RusA is an endonuclease that cuts Holliday junctions, the four-stranded DNA intermediates of recombination. The target here is the RusA protein of Pseudomonas sp. RIT 411, and the part to be recognized poses a mixed chemical problem. One helix presents charged and polar side chains beside greasy ones, a neighboring strand and loop add leucines and prolines, and a second loop offers little more than small residues and exposed backbone. A binder must cover the greasy patches without stranding the polar groups between them.

Target sequence: MTEILLPWPPSNNTYYRRVGAKTLISEKGRQYTRVVTQLCVVAKLARRDGRLQVVITACPPDRRQRDLDNMLKGLLDALTHGGAWIDDSQIDDLRIVRGPVTAGGTVSIQIEEISA

The starting binder was a 94-residue helical miniprotein.

Starting binder sequence: SGDEQAFRRLLAQILRSDDAPAVIEAIVALLEVYGASPGILRALEDGLREVFLSKLRRMLAAAKESAKKPEGKDLREKLEAAVEKAVREGAANQ

Its helix 1 ran along the target's strand and loops, with Leu10 against Leu5, Leu6 and Pro7, and Arg9 and Gln13 hydrogen-bonded to target backbone. Its helix 2 lay along the target helix, where Ala29 and Val33 met Val35 and Glu32 formed a salt bridge with Arg34. All structures here are computer models, and each effect was inferred by comparing how a prediction model rated the interfaces; nothing was measured.

The first round tested Leu10→Val in helix 1, and the mutation was predicted to be neutral, so the starting design remained the reference. Leu10 had touched target residues Leu5, Leu6 and Pro7; the shorter Val10 kept Pro7 and reached Leu39 instead. Binder Leu30 also settled against Val35. One greasy side chain had replaced another, which may be why little changed.

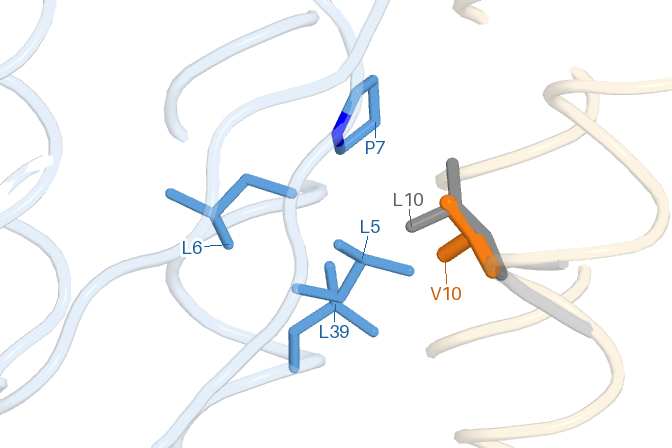
Leu10→Val, with the old side chain in gray, the new one in orange and target residues Leu5, Leu6, Pro7 and Leu39 in blue. Throughout, dashed lines are the polar contacts of just the one model drawn; a bond that most other predictions lack is treated as absent in the text.

The next round combined Gln13→Glu + Ala29→His + Leu30→Phe, and the set was predicted to be strongly deleterious; the reference stayed. Glu13 still touched Leu5 but lost the side-chain hydrogen bond to that residue's backbone. On helix 2, His29 spread over Arg34, Val35 and Gln38, while Phe30 gained contact with Val35 and Leu39. Binder Tyr34 left Pro7. More contact clearly did not mean a better score, but the round cannot say which mutation did the harm.

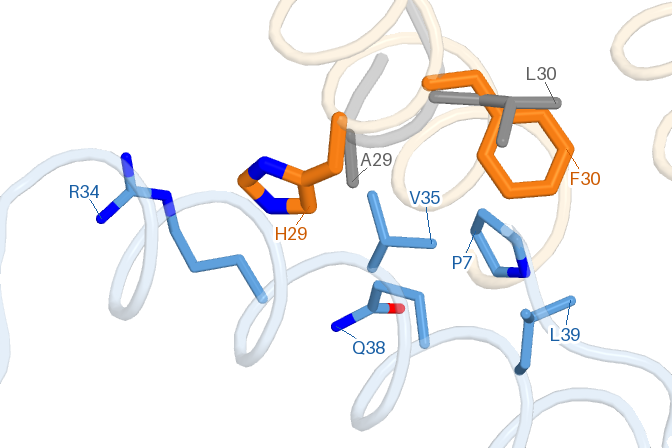
Ala29→His and Leu30→Phe, beside target residues Pro7, Arg34, Val35, Gln38 and Leu39.

Arg9→Glu reversed a charge on helix 1, yet the predicted effect was neutral and the reference was kept. Arg9 had hydrogen-bonded through its side chain to the backbone of Ala103 and Gly105 in the target loop. Glu9 made only marginal contacts with Leu5, Thr102 and Thr106. A new backbone-to-backbone hydrogen bond between binder Gly2 and target Gly104 may have offset the loss.

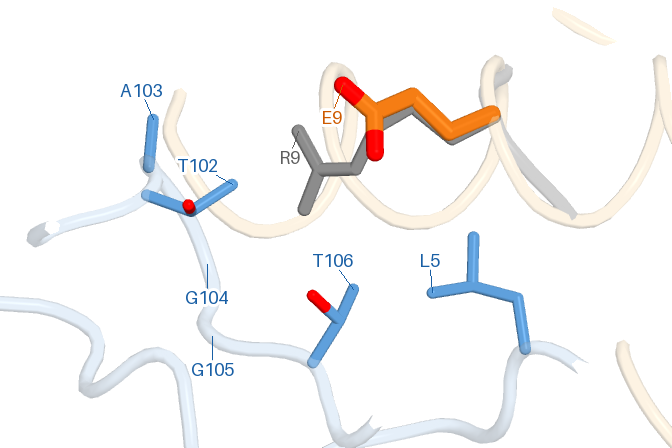
Arg9→Glu, beside target residues Leu5, Thr102, Ala103, Gly104, Gly105 and Thr106.

Ser17→Thr + Glu25→Gln + Val33→Ile scored level with the reference, which was not replaced. Thr17, in the loop between helices 1 and 2, stayed at the fringe of the interface near Val42 and Lys44. Gln25 still rested on Gln38. Ile33 held Val33's contacts with Gln31 and Val35 and added Tyr32. Elsewhere, Ala22 lost Val42 and Tyr34 lost Pro7, while Leu30 gained Val35. These small exchanges may have balanced, though the separate effects are unknown.

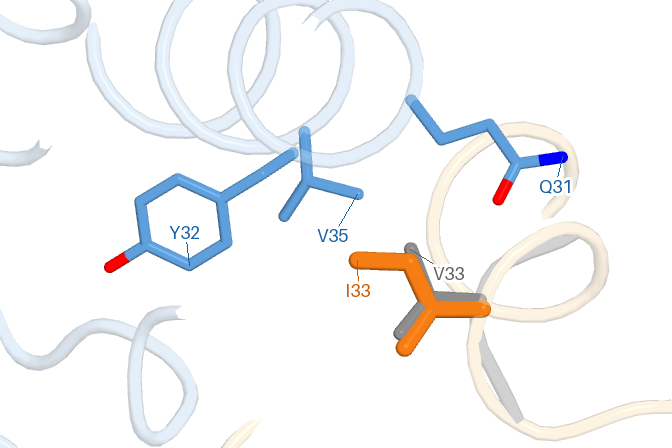
Val33→Ile, beside target residues Gln31, Tyr32 and Val35.

Val33→Trp, tested alone, was predicted to be beneficial, and the Trp33 design became the new reference. Val33 had covered only Gln31 and Val35 of the target helix. Trp33 kept both and extended to Lys28, Tyr32, Pro7 and Pro10, bridging the helix and the proline-bearing loop. Tyr34 gave up Pro7 in the process, and Leu30 gained Val35. A likely reason for the gain is that a large aromatic surface suits this mixture of prolines, an aromatic ring and the greasy parts of longer side chains.

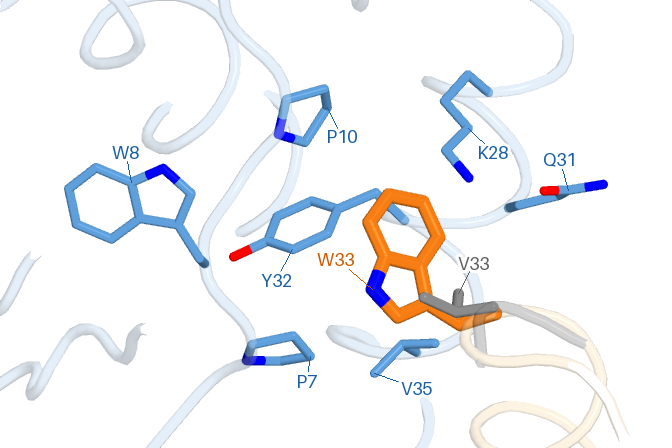
Val33→Trp, beside target residues Pro7, Trp8, Pro10, Lys28, Gln31, Tyr32 and Val35.

Met59→Leu + Glu80→Leu + Glu84→Arg, in helices 4 and 5, scored above the reference, and all three were carried forward. None of these positions had a steady contact with the target before or after the change. The only listed difference at the interface was a loss, as Leu30 moved off Val35. The contacts therefore do not explain the predicted gain. It may arise within the binder itself, but that is a guess, and credit cannot be divided among the three.

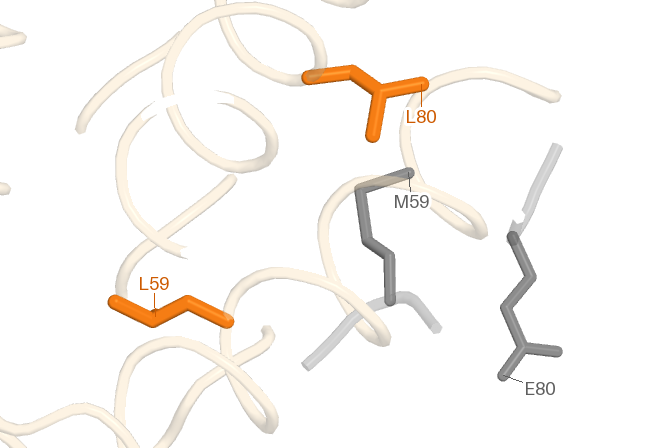
Met59→Leu and Glu80→Leu, with the old binder laid onto the new pose and no target residue close enough to be drawn.

Gln13→Leu was predicted to be deleterious, so the reference held. Gln13 had both touched Leu5 and hydrogen-bonded to its backbone through the side chain. Leu13 kept the touch and lost the bond, and Leu30's renewed contact with Val35 did not compensate. The plausible reading is that a greasy side chain left a polar backbone group of the target without its partner.

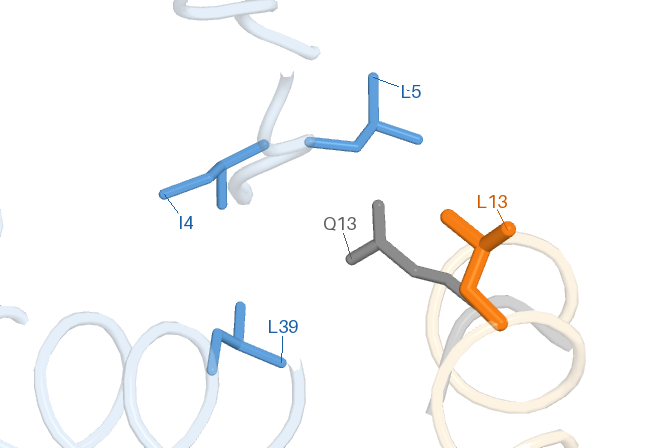
Gln13→Leu, beside target residues Ile4, Leu5 and Leu39.

Glu25→Gln, now on its own, was predicted to be neutral, and the reference was unchanged. Position 25 lies on helix 2, where Glu25 rested against target Gln38. Gln25 did the same. The swap removed a negative charge while barely altering size, and the charge seems to have mattered little beside an uncharged neighbor.

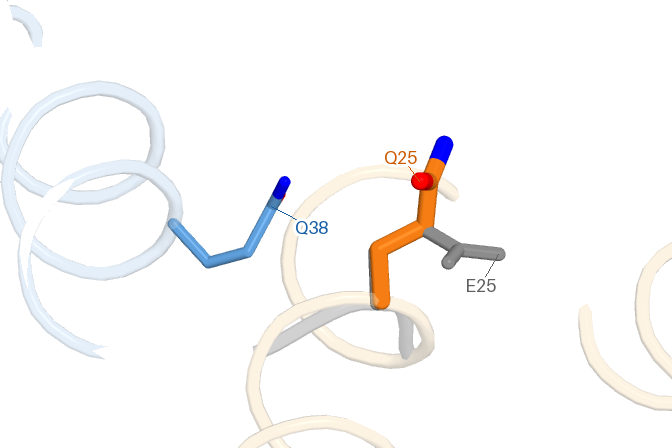
Glu25→Gln, beside target residue Gln38.

Glu25→Tyr at the same position was predicted to destabilize the complex, and the reference stayed in place. Tyr25 touched Gln38, just as Glu25 had, and reached no additional target residue. The larger aromatic side chain thus brought bulk without new contact, which may be why it was disfavored.

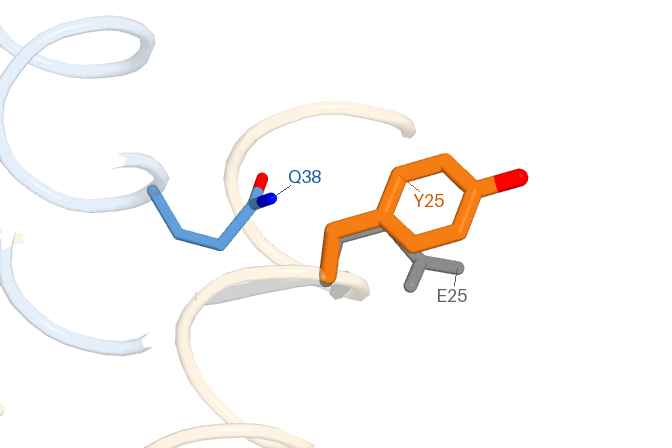
Glu25→Tyr, beside target residue Gln38.

Glu25→Arg also scored below the reference and was not adopted. Here the contacts looked richer, since Arg25 still lay against Gln38 and formed a hydrogen bond with it. The predicted loss shows that an extra hydrogen bond is no guarantee of improvement. Arg25 is longer than Glu25 and opposite in charge, and either property could be responsible.

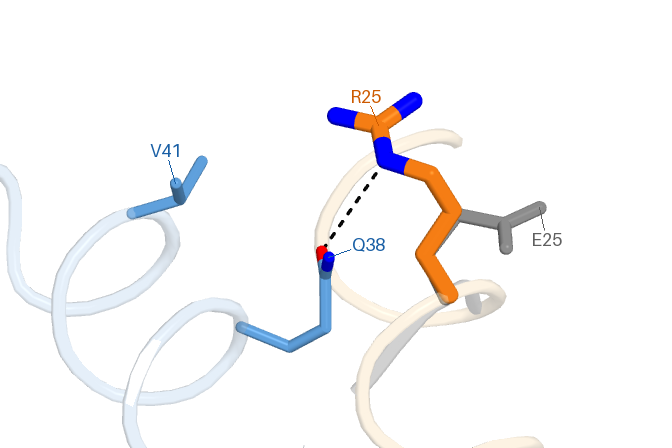
Glu25→Arg, beside target residues Gln38 and Val41.

Ser17→Asn was predicted to have no appreciable effect, leaving the reference as it was. Ser17 had only grazed Val42; Asn17 lay against it and hydrogen-bonded through its side chain to its backbone. In exchange, Ala22 lost Val42 and Glu25 lost Gln38. The new polar contact was probably offset by those losses.

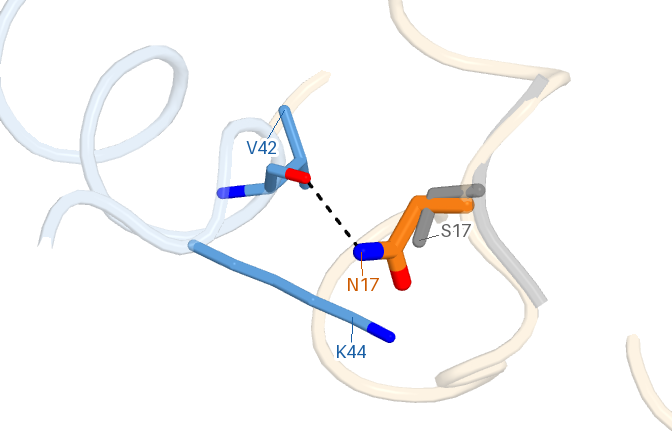
Ser17→Asn, beside target residues Val42 and Lys44.

Glu32→Asp was likewise predicted to be neutral, and the reference remained. Glu32, on helix 2, formed a salt bridge with target Arg34 and touched Gln31, but it also sat near the like charge of target Glu27. Asp32 kept the salt bridge, hydrogen-bonded to Gln31 and was no longer close to Glu27. Retaining the negative charge opposite Arg34 is probably what preserved the score.

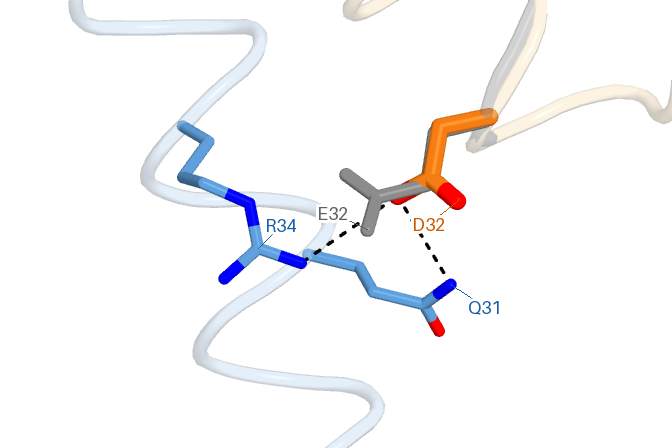
Glu32→Asp, beside target residues Gln31 and Arg34.

Glu25→Asp returned to the position facing Gln38, with a neutral predicted effect and no change of reference. Asp25 carries the same charge on a shorter side chain, and it still rested on Gln38. This edge of the interface appears to accept a small reduction in size.

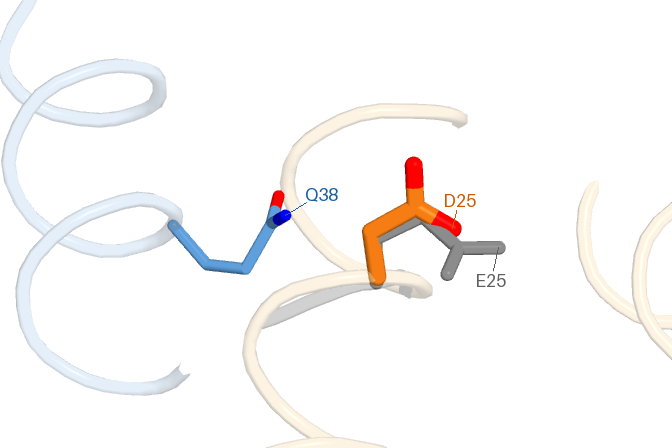
Glu25→Asp, beside target residue Gln38.

Leu10→Phe gave a score about equal to the reference, which was retained. Phe10 kept Leu5, Leu6 and Pro7 and added Leu39, while Ile14 gained Val42. Against this, Arg9 lost its hydrogen bond to the backbone of Gly105, and Gln13 lost both its bond and its contact at Leu5. Greater greasy coverage seems to have been paid for in polar contacts.

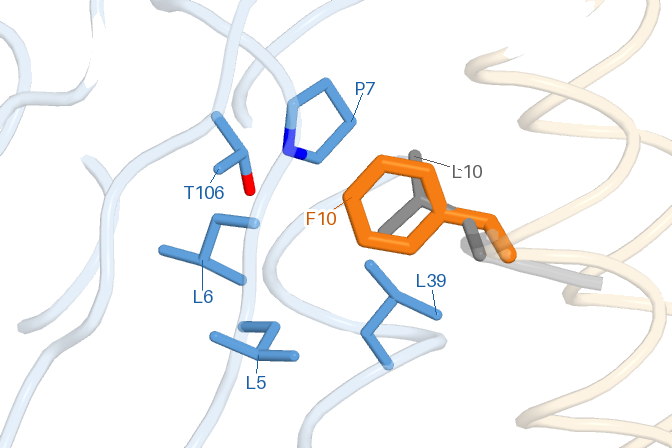
Leu10→Phe, beside target residues Leu5, Leu6, Pro7, Leu39 and Thr106.

Arg9→Lys + Val23→Met + Glu25→Gln was predicted to be neutral as a set, so none was carried forward. Lys9 kept the positive charge but lost both hydrogen bonds to the loop backbone, leaving slight contacts with Leu5 and Thr102. The Gly2–Gly104 backbone hydrogen bond appeared again and may have compensated. Met23 stayed marginal near Val42, and Gln25 stayed on Gln38.

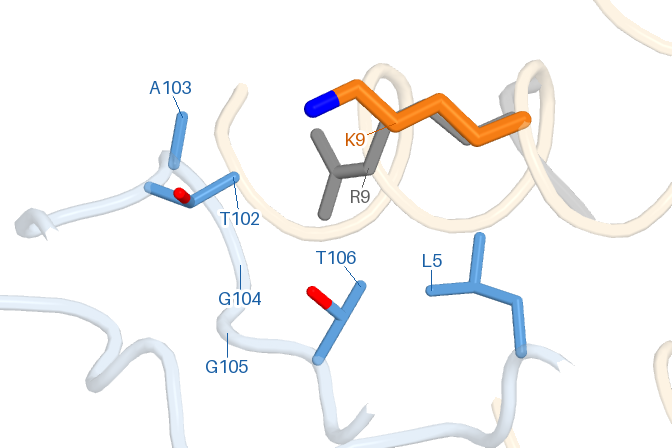
Arg9→Lys, beside target residues Leu5, Thr102, Ala103, Gly104, Gly105 and Thr106.

Ala6→Gly + Ser17→Ala + Ala29→Gln was predicted to be deleterious, and the reference stood. Gly6 lost Ala6's contact with Gly104, keeping only a faint one with Ala103. Ala17 remained peripheral. Gln29 added contact and a hydrogen bond with Arg34 while holding Val35 and Gln38, but Glu32 lost its contact with Gln31. The harm cannot be assigned to one mutation.

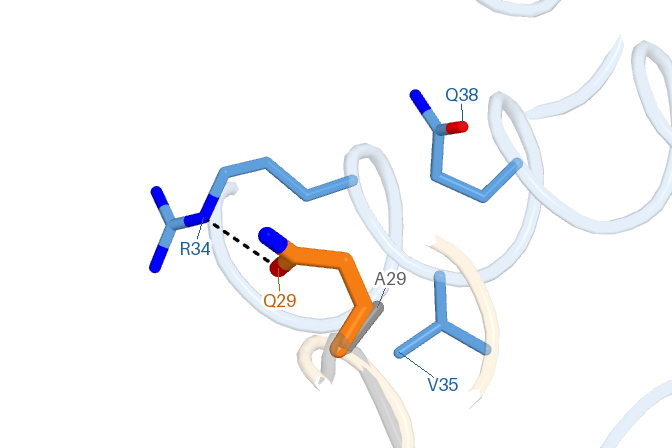
Ala29→Gln, beside target residues Arg34, Val35 and Gln38.

Ala29→Leu, a single change, was also predicted to be deleterious and left the reference intact. Ala29 had nestled against Val35 and Gln38. Leu29 touched Arg34 and Gln38 but lost Val35, and Ala26 and Ala22 lost their contacts with Gln38 and Val42. New hydrogen bonds from the binder's backbone at Ala22 and Glu32 did not rescue the score. The larger side chain probably disturbed a closely packed stretch.

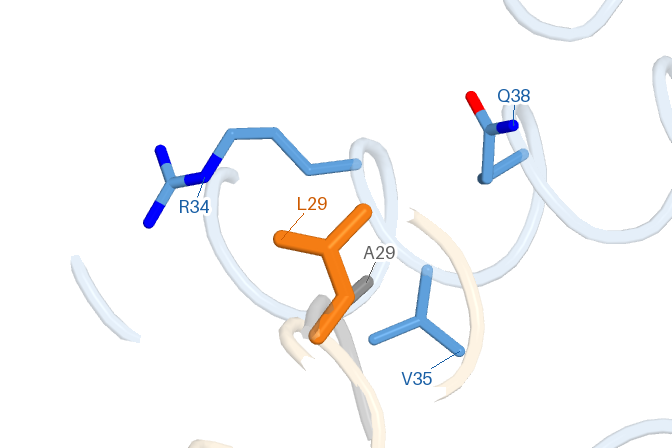
Ala29→Leu, beside target residues Arg34, Val35 and Gln38.

Gln5→His, near the start of helix 1, was predicted to be neutral, and the reference was kept. His5 rested on Ala103 as Gln5 had. Arg9 lost both backbone hydrogen bonds to the loop but touched Leu5, and Gly2 again bonded to Gly104, a trade that may account for the even result.

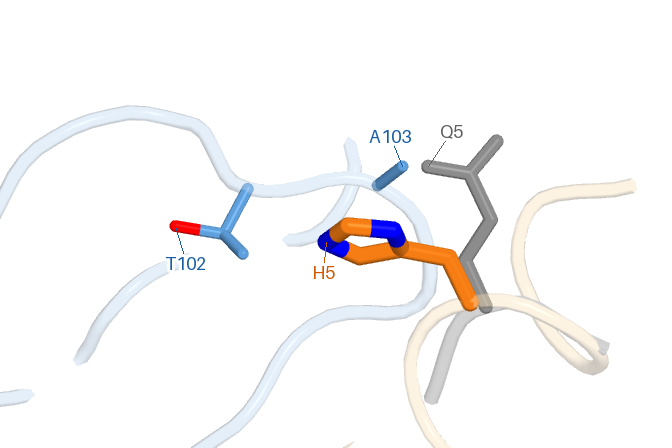
Gln5→His, beside target residues Thr102 and Ala103.

The best design therefore carried Val33→Trp + Met59→Leu + Glu80→Leu + Glu84→Arg, and was predicted to be far better than the starting binder.

Final binder sequence: SGDEQAFRRLLAQILRSDDAPAVIEAIVALLEWYGASPGILRALEDGLREVFLSKLRRLLAAAKESAKKPEGKDLREKLLAAVRKAVREGAANQ

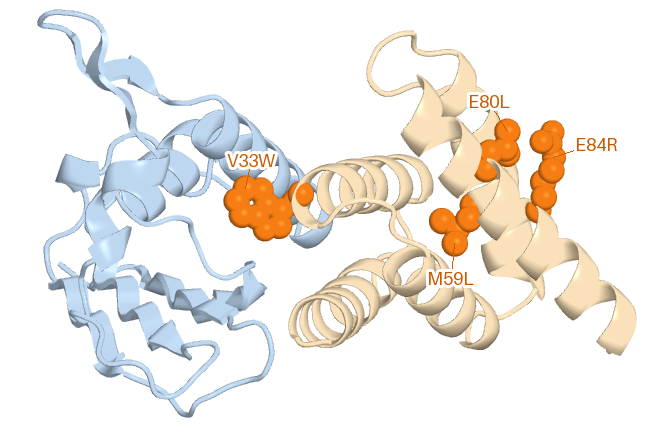
The whole final complex, with the target in pale blue, the binder in pale orange and the side chains that differ from the start as orange spheres.

For this target, the predictions favor a broad aromatic side chain at position 33, where Trp joins the target helix to the loop holding Pro7 and Pro10. Position 32 should stay negative to pair with Arg34; Glu and Asp served equally. Position 29 seems to want a small residue: Leu was unfavorable alone, and His and Gln each appeared in poorly scoring sets. Position 13 favors Gln over Leu, although the neutral Phe10 design lost Gln13's hydrogen bond, so that bond is not strictly required.

Other positions are more forgiving. Position 10 needs a greasy side chain, but Val, Leu and Phe scored alike. Position 25 accepts Glu, Gln or Asp and disfavors the larger Tyr and Arg. Arg9's hydrogen bonds look dispensable, perhaps because Gly2 can bond to the same loop. Gln5 can be His, and Ser17 can be Asn. The changes at 59, 80 and 84 helped only as a group, for reasons the interface does not show. What to avoid is bulk at position 29 or 25, and the assumption that each added contact or hydrogen bond must improve the predicted complex.